# An antibody Fv against a Bacillota helix-turn-helix domain protein

Target, a helix-turn-helix domain protein from Bacillota: MVHQNVERIRRAKGITKTHLAKILGLSLQGYRHITCGQVRLDVERLQIIANVLDVEPGIFFDDKLTDSVIKSMNQSKTA

Starting Fv: VH: QVQLVQSGAEVKKPGASVKVSCKASGYIFTSSSMHWVRQAPGQGLEWIGKIRPYNGDTHFNQKFEDRATLTVDRSTSTVYMELSSLRSEDTAVYYCAKGVIPRMFYWGQGTTVTVSS VL: DIQMTQSPSSLSASVGDRVTITCRTSGNIDKELAWYQQKPGKAPKLLIYNADTLEDAVPSRFSGSGSGTDYTLTISSLQPEDFATYYCQHYSDTSYTFGGGTKVEIK

The predicted pose of the binder on its target:
Amino acid sequence: MVHQNVERIRRAKGITKTHLAKILGLSLQGYRHITCGQVRLDVERLQIIANVLDVEPGIFFDDKLTDSVIKSMNQSKTA
Amino acid sequence: QVQLVQSGAEVKKPGASVKVSCKASGYIFTSSSMHWVRQAPGQGLEWIGKIRPYNGDTHFNQKFEDRATLTVDRSTSTVYMELSSLRSEDTAVYYCAKGVIPRMFYWGQGTTVTVSS
Amino acid sequence: DIQMTQSPSSLSASVGDRVTITCRTSGNIDKELAWYQQKPGKAPKLLIYNADTLEDAVPSRFSGSGSGTDYTLTISSLQPEDFATYYCQHYSDTSYTFGGGTKVEIK
């Protein structure tokens, strides 16, 4: 689900829900309704989210691409 | 493994331009902005600007907006930073850095640009 | 644009000392602040983001705190490898301004 992949990438990149809610002009609870799937994530909001998260929007539509982005943010820790 | 490899040192005269490259590997190039930060000798860090590789959108520190240009070549996963109308105070190490704020934790090795008569 | 004031500009300390570095902002940045460490000739290294979240593999002697306009980096027991310059950076707007830096030197 696109709204789930938005949250996965947001979390991995360390962007707060409060920051995204602010940019979208939403309350924190308004943002949470979108990411839990209770409110539809429209294309305009998805574009704003993609810009804030600095990812090509198509990544959110593909679980494997989303996994790749998360992997690159969870860098290998060498001794 | 994420790597950012920058082009070599440059020596320029005042009034010239410099173009520094940053080749990225080890991640989906369109999944992160590329930032440019410089540091003059003995001075602090100064953010220059960023580019989104997937659409080419840029944002700049107002100080550099008239002189800095950021471009991207998606086919080579390379970002370019060009600074025009160089002055001696532009002498600095220029870094590219991968990340969405707040996590700029992959940095290039730096490129020394020296502007002298 | 939100202005950053980092203090002190330098300090001298001994191994084992508790070190505190502050950043103050001209407006509320809602914890949208990072701390970086830089050693001579090296690129900066991210230590802390979102004011108080420790980056992976960063020693637990580093901690961040603060809210609103006042933020602090603390090193609880200074180690030999911690002698470096430290920078804060805000990202509450599109300026992404760095503080002026704090050089931590051997006493």

## The site

Heavy CDR-H1 and CDR-H2 meet the target around its Asp54–Glu56 loop, with CDR-H1 also reaching helical Leu65, Ser68 and Val69. CDR-H3 lies across target Ala12–Ile15 and Met73, and the light chain touches target Gly14, His19 and Lys77.

All structures are models, and their binding effects are computed rather than measured. Numbering is sequential along each chain. Binder residues are marked heavy or light; all others are the target's.

## CDR-H3 and the flanking CDR1 loops

Incorporating heavy I101G + light E32K is predicted to boost affinity greatly. Heavy Ile101 only grazes Ile15, and glycine sits loosely by Lys13, Ile15 and Asp54. Light Lys32 still rests against His19 but lacks the glutamate's hydrogen bond. Heavy Pro102 shifts from Gly14 to Ile15, and heavy Arg103 gains a hydrogen bond to the Lys13 backbone. Glycine may let the loop settle, though neither mutation is tested alone. This design becomes the current lead.

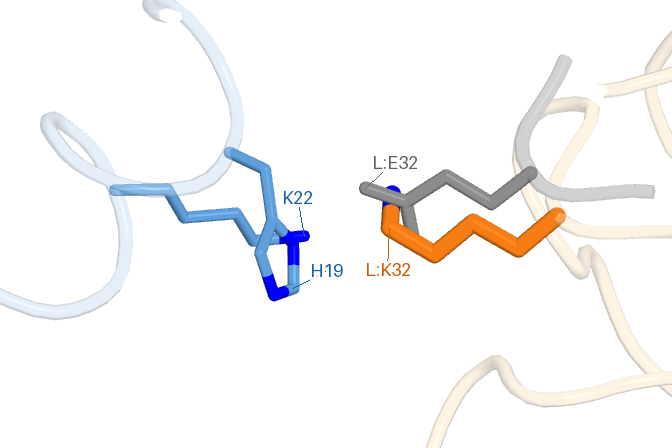
Light E32K beside target His19 and Lys22, with the old side chain gray, the new one orange and target residues blue. Each close-up shows one of several predicted models, with close polar atoms joined by dashes; some don't hold up in repeat predictions, and the text doesn't count them.

The predicted outcome of heavy Y27W is no real change in binding. Either ring only brushes Ser72, so the larger one seems to find nothing more to hold. The current lead stays.

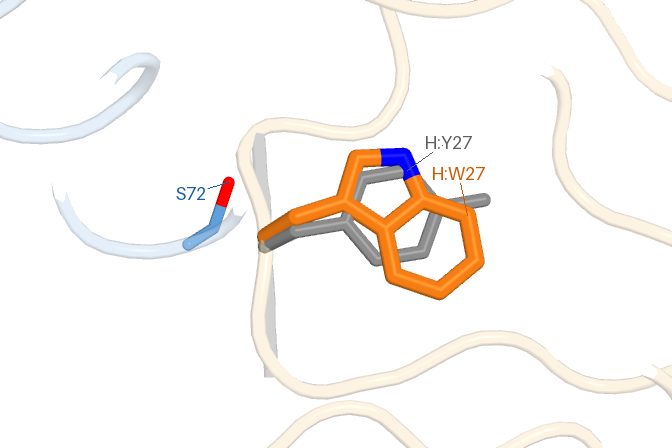
Heavy Y27W beside target Ser72.

Under heavy V100G, predicted affinity goes up. Valine leans on Met73, whereas glycine only skims Lys13 and Asp54. Heavy Phe105 takes over the Met73 contact, heavy Pro102 regains Gly14, and heavy Arg103 moves its hydrogen bond from the backbone of Lys13 to that of Ala12. A more flexible loop may place these neighbours better. The mutation joins the current lead.

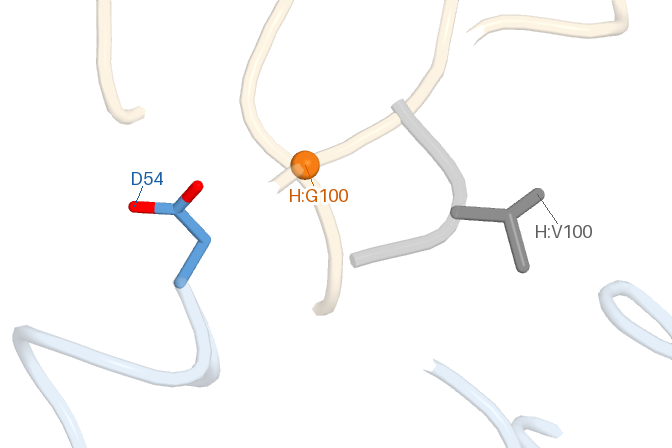
Heavy V100G near target Asp54, with the old binder laid onto the new pose.

## CDR-H2 at target Asn51 and Asp54

For the heavy Y27L + R52Y + Y54W variant, the modelled interface binds worse. Heavy Arg52 forms a salt bridge with Asp54 and a hydrogen bond to the Asn51 backbone, and tyrosine keeps neither. Heavy Trp54 covers Asp54–Glu56 but gives up the tyrosine's bond to Asn51, while heavy Leu27 has no steady contact. The salt bridge from heavy Lys50 to Asp54 also goes. Lost charge pairing is a likely cause, and the design is set aside.

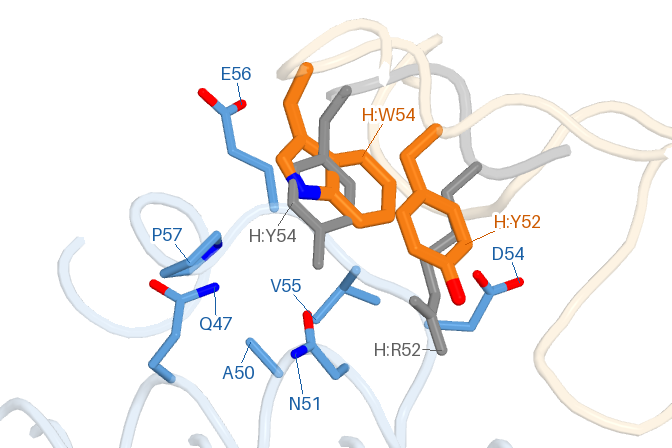
Heavy R52Y + Y54W among target residues including Asn51, Asp54, Glu56 and Pro57.

Following heavy R52L + light D56N, the Fv is expected to bind far more weakly, and it has no reliable modelled placement. Light Asp56 only brushes Asn74 in the current lead, so suspicion falls on the leucine, which cannot replace arginine's polar bonds to Asn51 and Asp54. Neither mutation is kept.

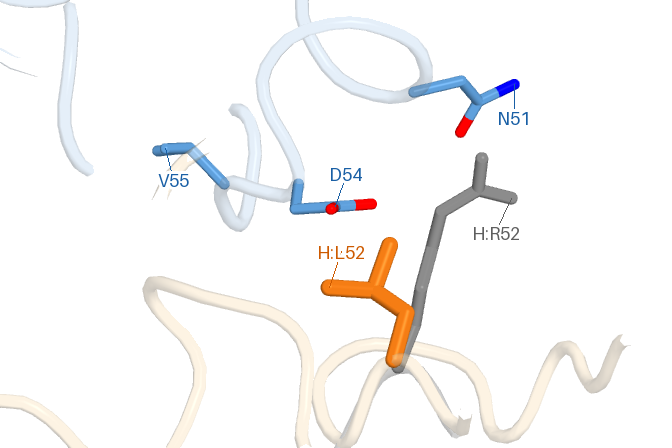
Heavy R52L near target Asn51, Asp54 and Val55, with the variant laid onto the earlier pose.

## The CDR3 loops and CDR-H1

Heavy G101L + light D93E appears strongly detrimental to predicted binding. Light Glu93 preserves the aspartate's hydrogen bond to His19, and heavy Leu101 presses on Ile15 more firmly than glycine does. However, heavy Lys50 loses Asp54, and heavy Tyr106 loses its bond to the Ser72 backbone. Bulk at heavy position 101 may displace other contacts, consistent with the earlier gain when isoleucine is removed. The current lead stands.

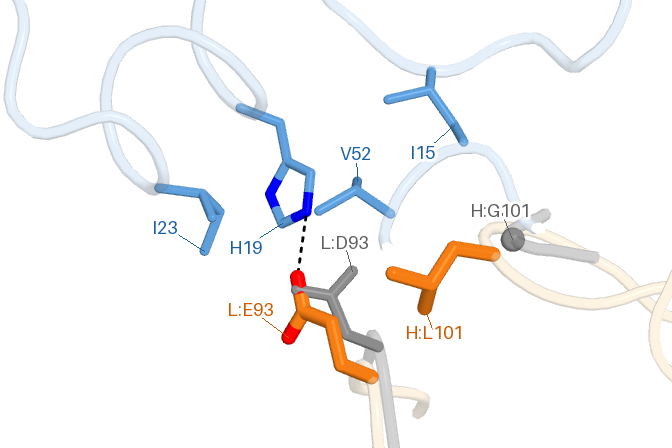
Heavy G101L + light D93E with target Ile15, His19, Ile23 and Val52.

Incorporating heavy I28F + T30I is predicted to reduce affinity sharply, leaving no trustworthy pose. In the current lead, heavy Ile28 rests on Leu65 and Ser68, and heavy Thr30 bonds to Glu56 through both backbone and side chain. Isoleucine lacks threonine's hydroxyl, and phenylalanine may crowd the helix. Either could be responsible, and both are dropped.

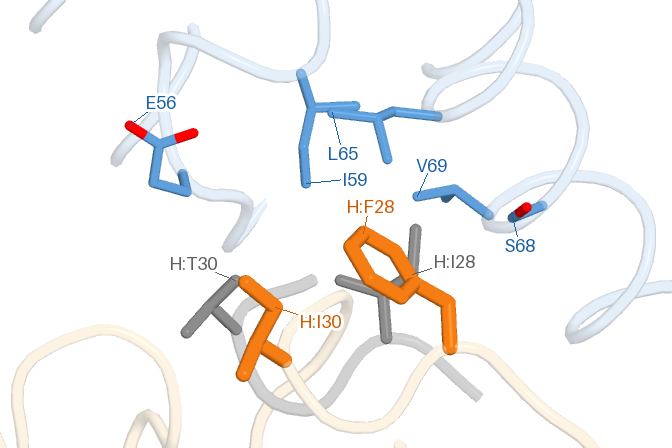
Heavy I28F + T30I with target Glu56, Ile59, Leu65, Ser68 and Val69.

The computed outcome of heavy S31R + F105Q is a large loss of binding, with the Fv's position uncertain. Heavy Ser31 normally touches Val69 and bonds to Lys13 through its backbone, in a space that may be too tight for arginine. Glutamine also removes the ring that meets Met73. The pair is not carried forward.

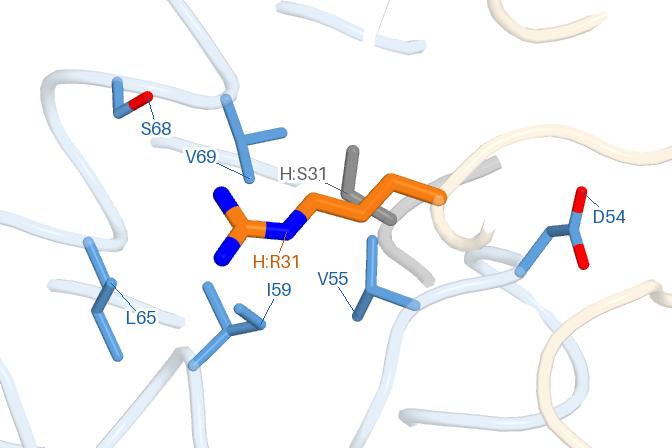
Heavy S31R among target residues including Asp54, Ile59, Leu65 and Val69.

Under heavy M104L, predicted affinity goes down. Neither side chain touches the target steadily, yet the salt bridge between heavy Lys50 and Asp54 disappears. The effect is presumably indirect, perhaps through packing within the Fv. The current lead is unchanged.

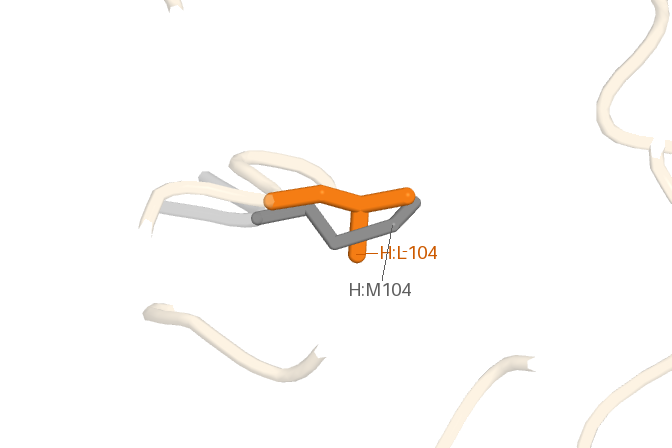
Heavy M104L, with no target residue close enough to draw.

For the heavy S31I + light K32I variant, the modelled interface binds far worse. Heavy Ile31 reaches Ile59 as well as Val69 but loses the backbone bond to Lys13, while light Ile32 stays against His19. Heavy Ile28 leaves Leu65 and Ser68, and heavy Thr30 loses its backbone bond to Glu56. A new salt bridge from light Asp30 to Lys22 does not compensate. As with arginine, bulk at heavy position 31 may unseat CDR-H1. Both mutations are dropped.

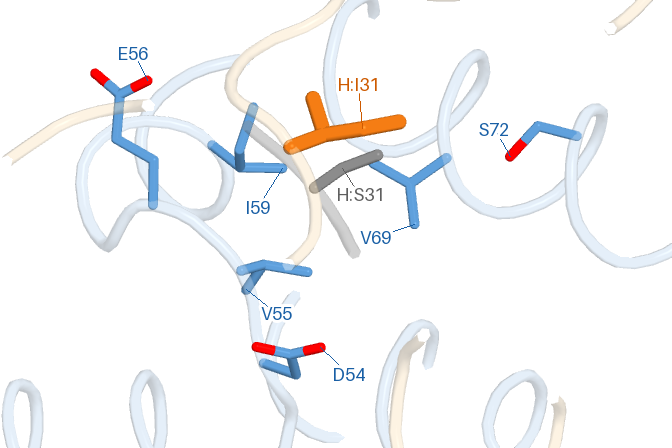
Heavy S31I among target residues including Glu56, Ile59 and Val69.

Following heavy S32N + light D93L, the Fv is expected to bind more weakly. Heavy Asn32 retains serine's backbone pairing with Asp54, while light Leu93 trades the His19 hydrogen bond for nonpolar contact with Val52. Heavy Lys50 loses its salt bridge and heavy Tyr54 its bond to Asn51. These polar losses probably outweigh the added packing, and the current lead stays.

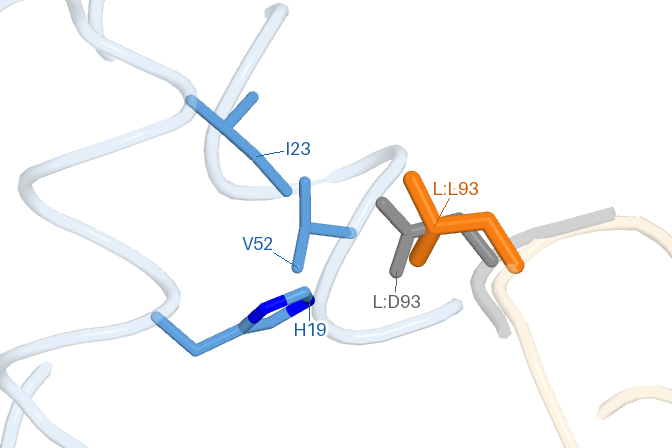
Light D93L with target His19, Ile23 and Val52.

Heavy S32N + P102I appears detrimental to computed binding. The backbone pairing with Asp54 again survives, and heavy Ile102 extends proline's Gly14 contact to Ile15. Heavy Arg103 adds a bond to the Lys13 backbone, and light Asp56 a salt bridge to Lys77. The contacts do not explain the decline, and neither mutation is kept.

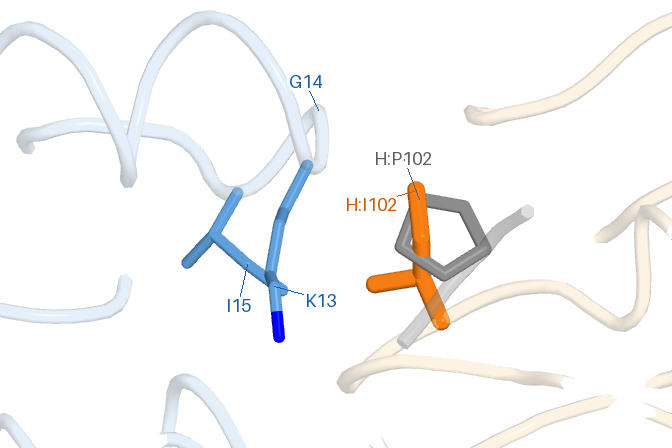
Heavy P102I with target Lys13, Gly14 and Ile15.

## The edge near target Ser72–Lys77

Incorporating heavy Y27W, now in the lead with both CDR-H3 glycines, is predicted to leave affinity about the same. Tryptophan, like tyrosine, merely grazes Ser72. Heavy Tyr106 loses its bond to that residue's backbone at no evident cost. The current lead stands.

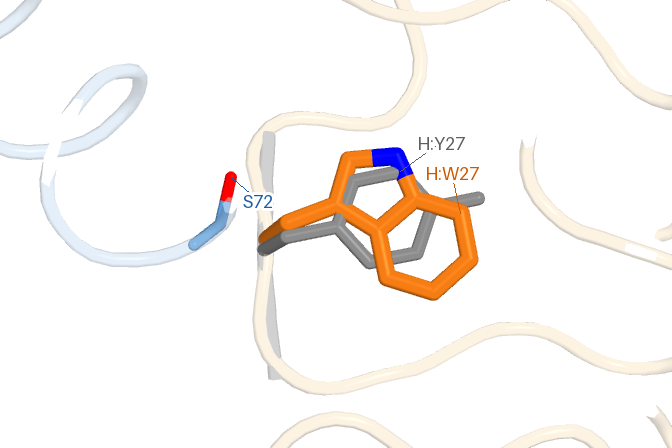
Heavy Y27W next to target Ser72.

The predicted outcome of heavy Y27W + M104L + F105D is a gain in binding. Heavy Trp27 still skims Ser72, and heavy Leu104 has no steady contact. Heavy Asp105 gives up phenylalanine's packing against Met73 and lies loosely by Lys77. Heavy Arg52 fits closer to Asp54, heavy Arg103 adds a bond to the Lys13 backbone, and light Lys32 bonds to His19, although a few other contacts go.

Alone, heavy Y27W is neutral and heavy M104L unfavorable. That points to the aspartate, whose charge may suit Lys77, but the mutations could also act jointly. All three enter the current lead.

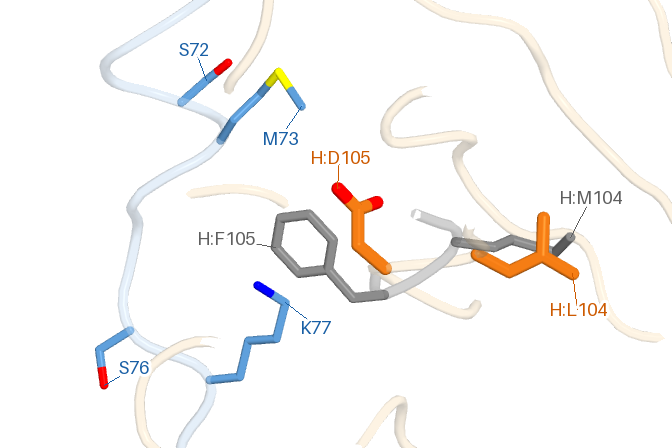
Heavy M104L + F105D with target Ser72, Met73, Ser76 and Lys77.

## Target Ala12–Lys13 and the Asp54 loop

Under heavy Y54R + R103F + D105K, predicted affinity goes down steeply. Heavy Arg54 keeps the Asn51 bond and adds a salt bridge to Asp54, but leaves Pro57. Heavy Phe103 loses arginine's bonds to the Ala12 and Lys13 backbone, and heavy Lys105 brushes Asn74 instead of Lys77. Heavy Thr30 also lets go of Glu56. The new charge pair seems unable to offset these losses, and the design is dropped.

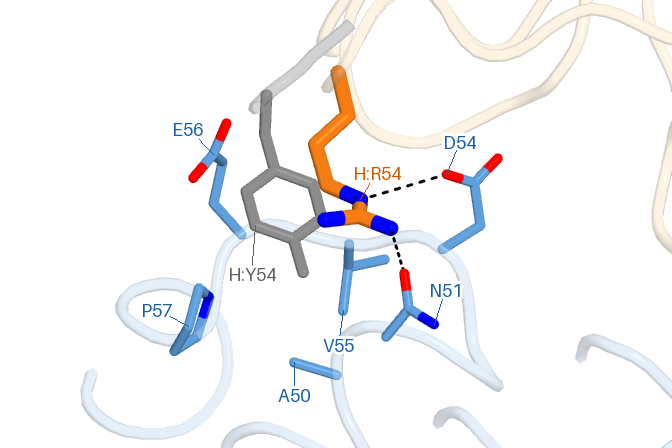
Heavy Y54R among target residues including Asn51, Asp54, Glu56 and Pro57.

For the heavy G101D + R103V variant, the interface is predicted to bind far worse, and no dependable pose emerges. Valine's side chain cannot donate arginine's hydrogen bonds to Ala12 and Lys13. Aspartate adds bulk and negative charge where glycine lies near Asp54, so both mutations may contribute. The current lead stays.

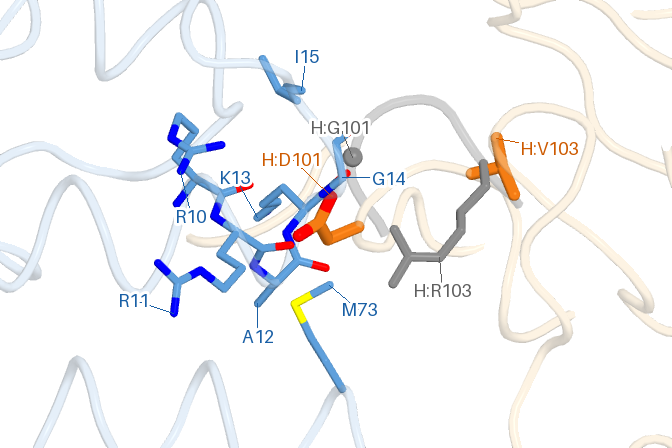
Heavy G101D + R103V near target Arg10–Ile15 and Met73, with the variant laid onto the earlier pose.

Following heavy S33K + R103D, the Fv is expected to bind far more weakly and cannot be placed with confidence. Heavy Ser33 hydrogen-bonds to Asp54 at close range, where lysine may be too long despite its complementary charge. Aspartate at heavy position 103 is a poor partner for the backbone carbonyls of Ala12 and Lys13. Neither mutation is kept.

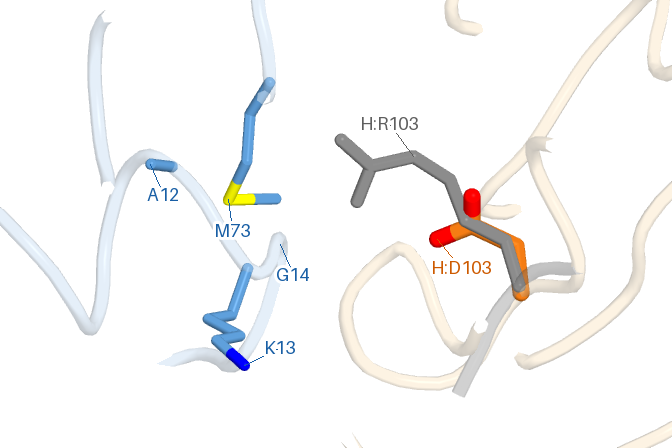
Heavy R103D near target Ala12–Gly14 and Met73, with the variant laid onto the earlier pose.

Heavy S33D appears highly detrimental to predicted binding, again without a reliable pose. It replaces a hydroxyl that bonds to Asp54 with a carboxylate that probably repels it. The serine stays.

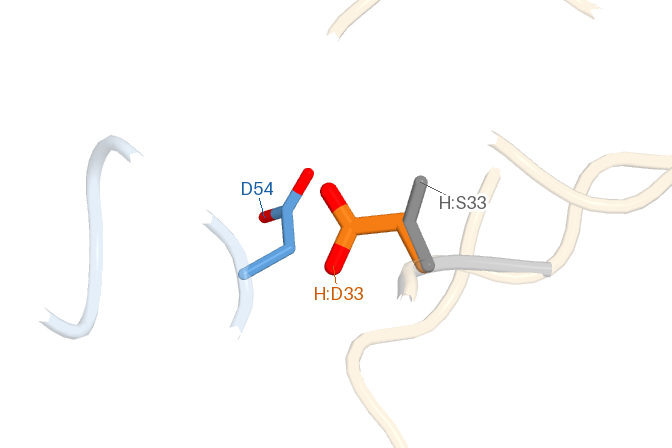
Heavy S33D beside target Asp54, with the variant laid onto the earlier pose.

## The whole interface

The best design carries heavy Y27W + V100G + I101G + M104L + F105D and light E32K. Its interface is modelled with confidence, and it is predicted to bind far better than the starting Fv.

Final Fv: VH: QVQLVQSGAEVKKPGASVKVSCKASGWIFTSSSMHWVRQAPGQGLEWIGKIRPYNGDTHFNQKFEDRATLTVDRSTSTVYMELSSLRSEDTAVYYCAKGGGPRLDYWGQGTTVTVSS VL: DIQMTQSPSSLSASVGDRVTITCRTSGNIDKKLAWYQQKPGKAPKLLIYNADTLEDAVPSRFSGSGSGTDYTLTISSLQPEDFATYYCQHYSDTSYTFGGGTKVEIK

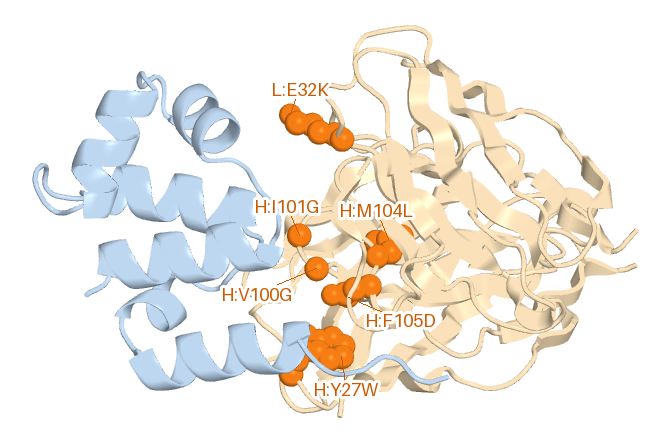
The final complex, with the target pale blue, the binder pale orange and side chains that differ from the start as orange spheres.

The predictions favor positive charges and hydrogen-bond donors around the target's acidic loop. Heavy Ser33, Lys50 and Arg52 surround Asp54, heavy Thr30 and Arg74 meet Glu56, and heavy Tyr54 links Asn51 to Val55–Pro57. Heavy Arg103 holds the backbone at Ala12 and Lys13; every design replacing it fares far worse, though each has other mutations too.

They also favor small residues beside these anchors, with glycine at heavy 100 and 101 and serine at heavy 31. Aspartate at heavy 105 is favored in combination with heavy Trp27 and Leu104. The changes to avoid are an acid facing Asp54, bulk that may unseat CDR-H1 or CDR-H3, and extra hydrophobic contact gained at the cost of salt bridges and backbone hydrogen bonds.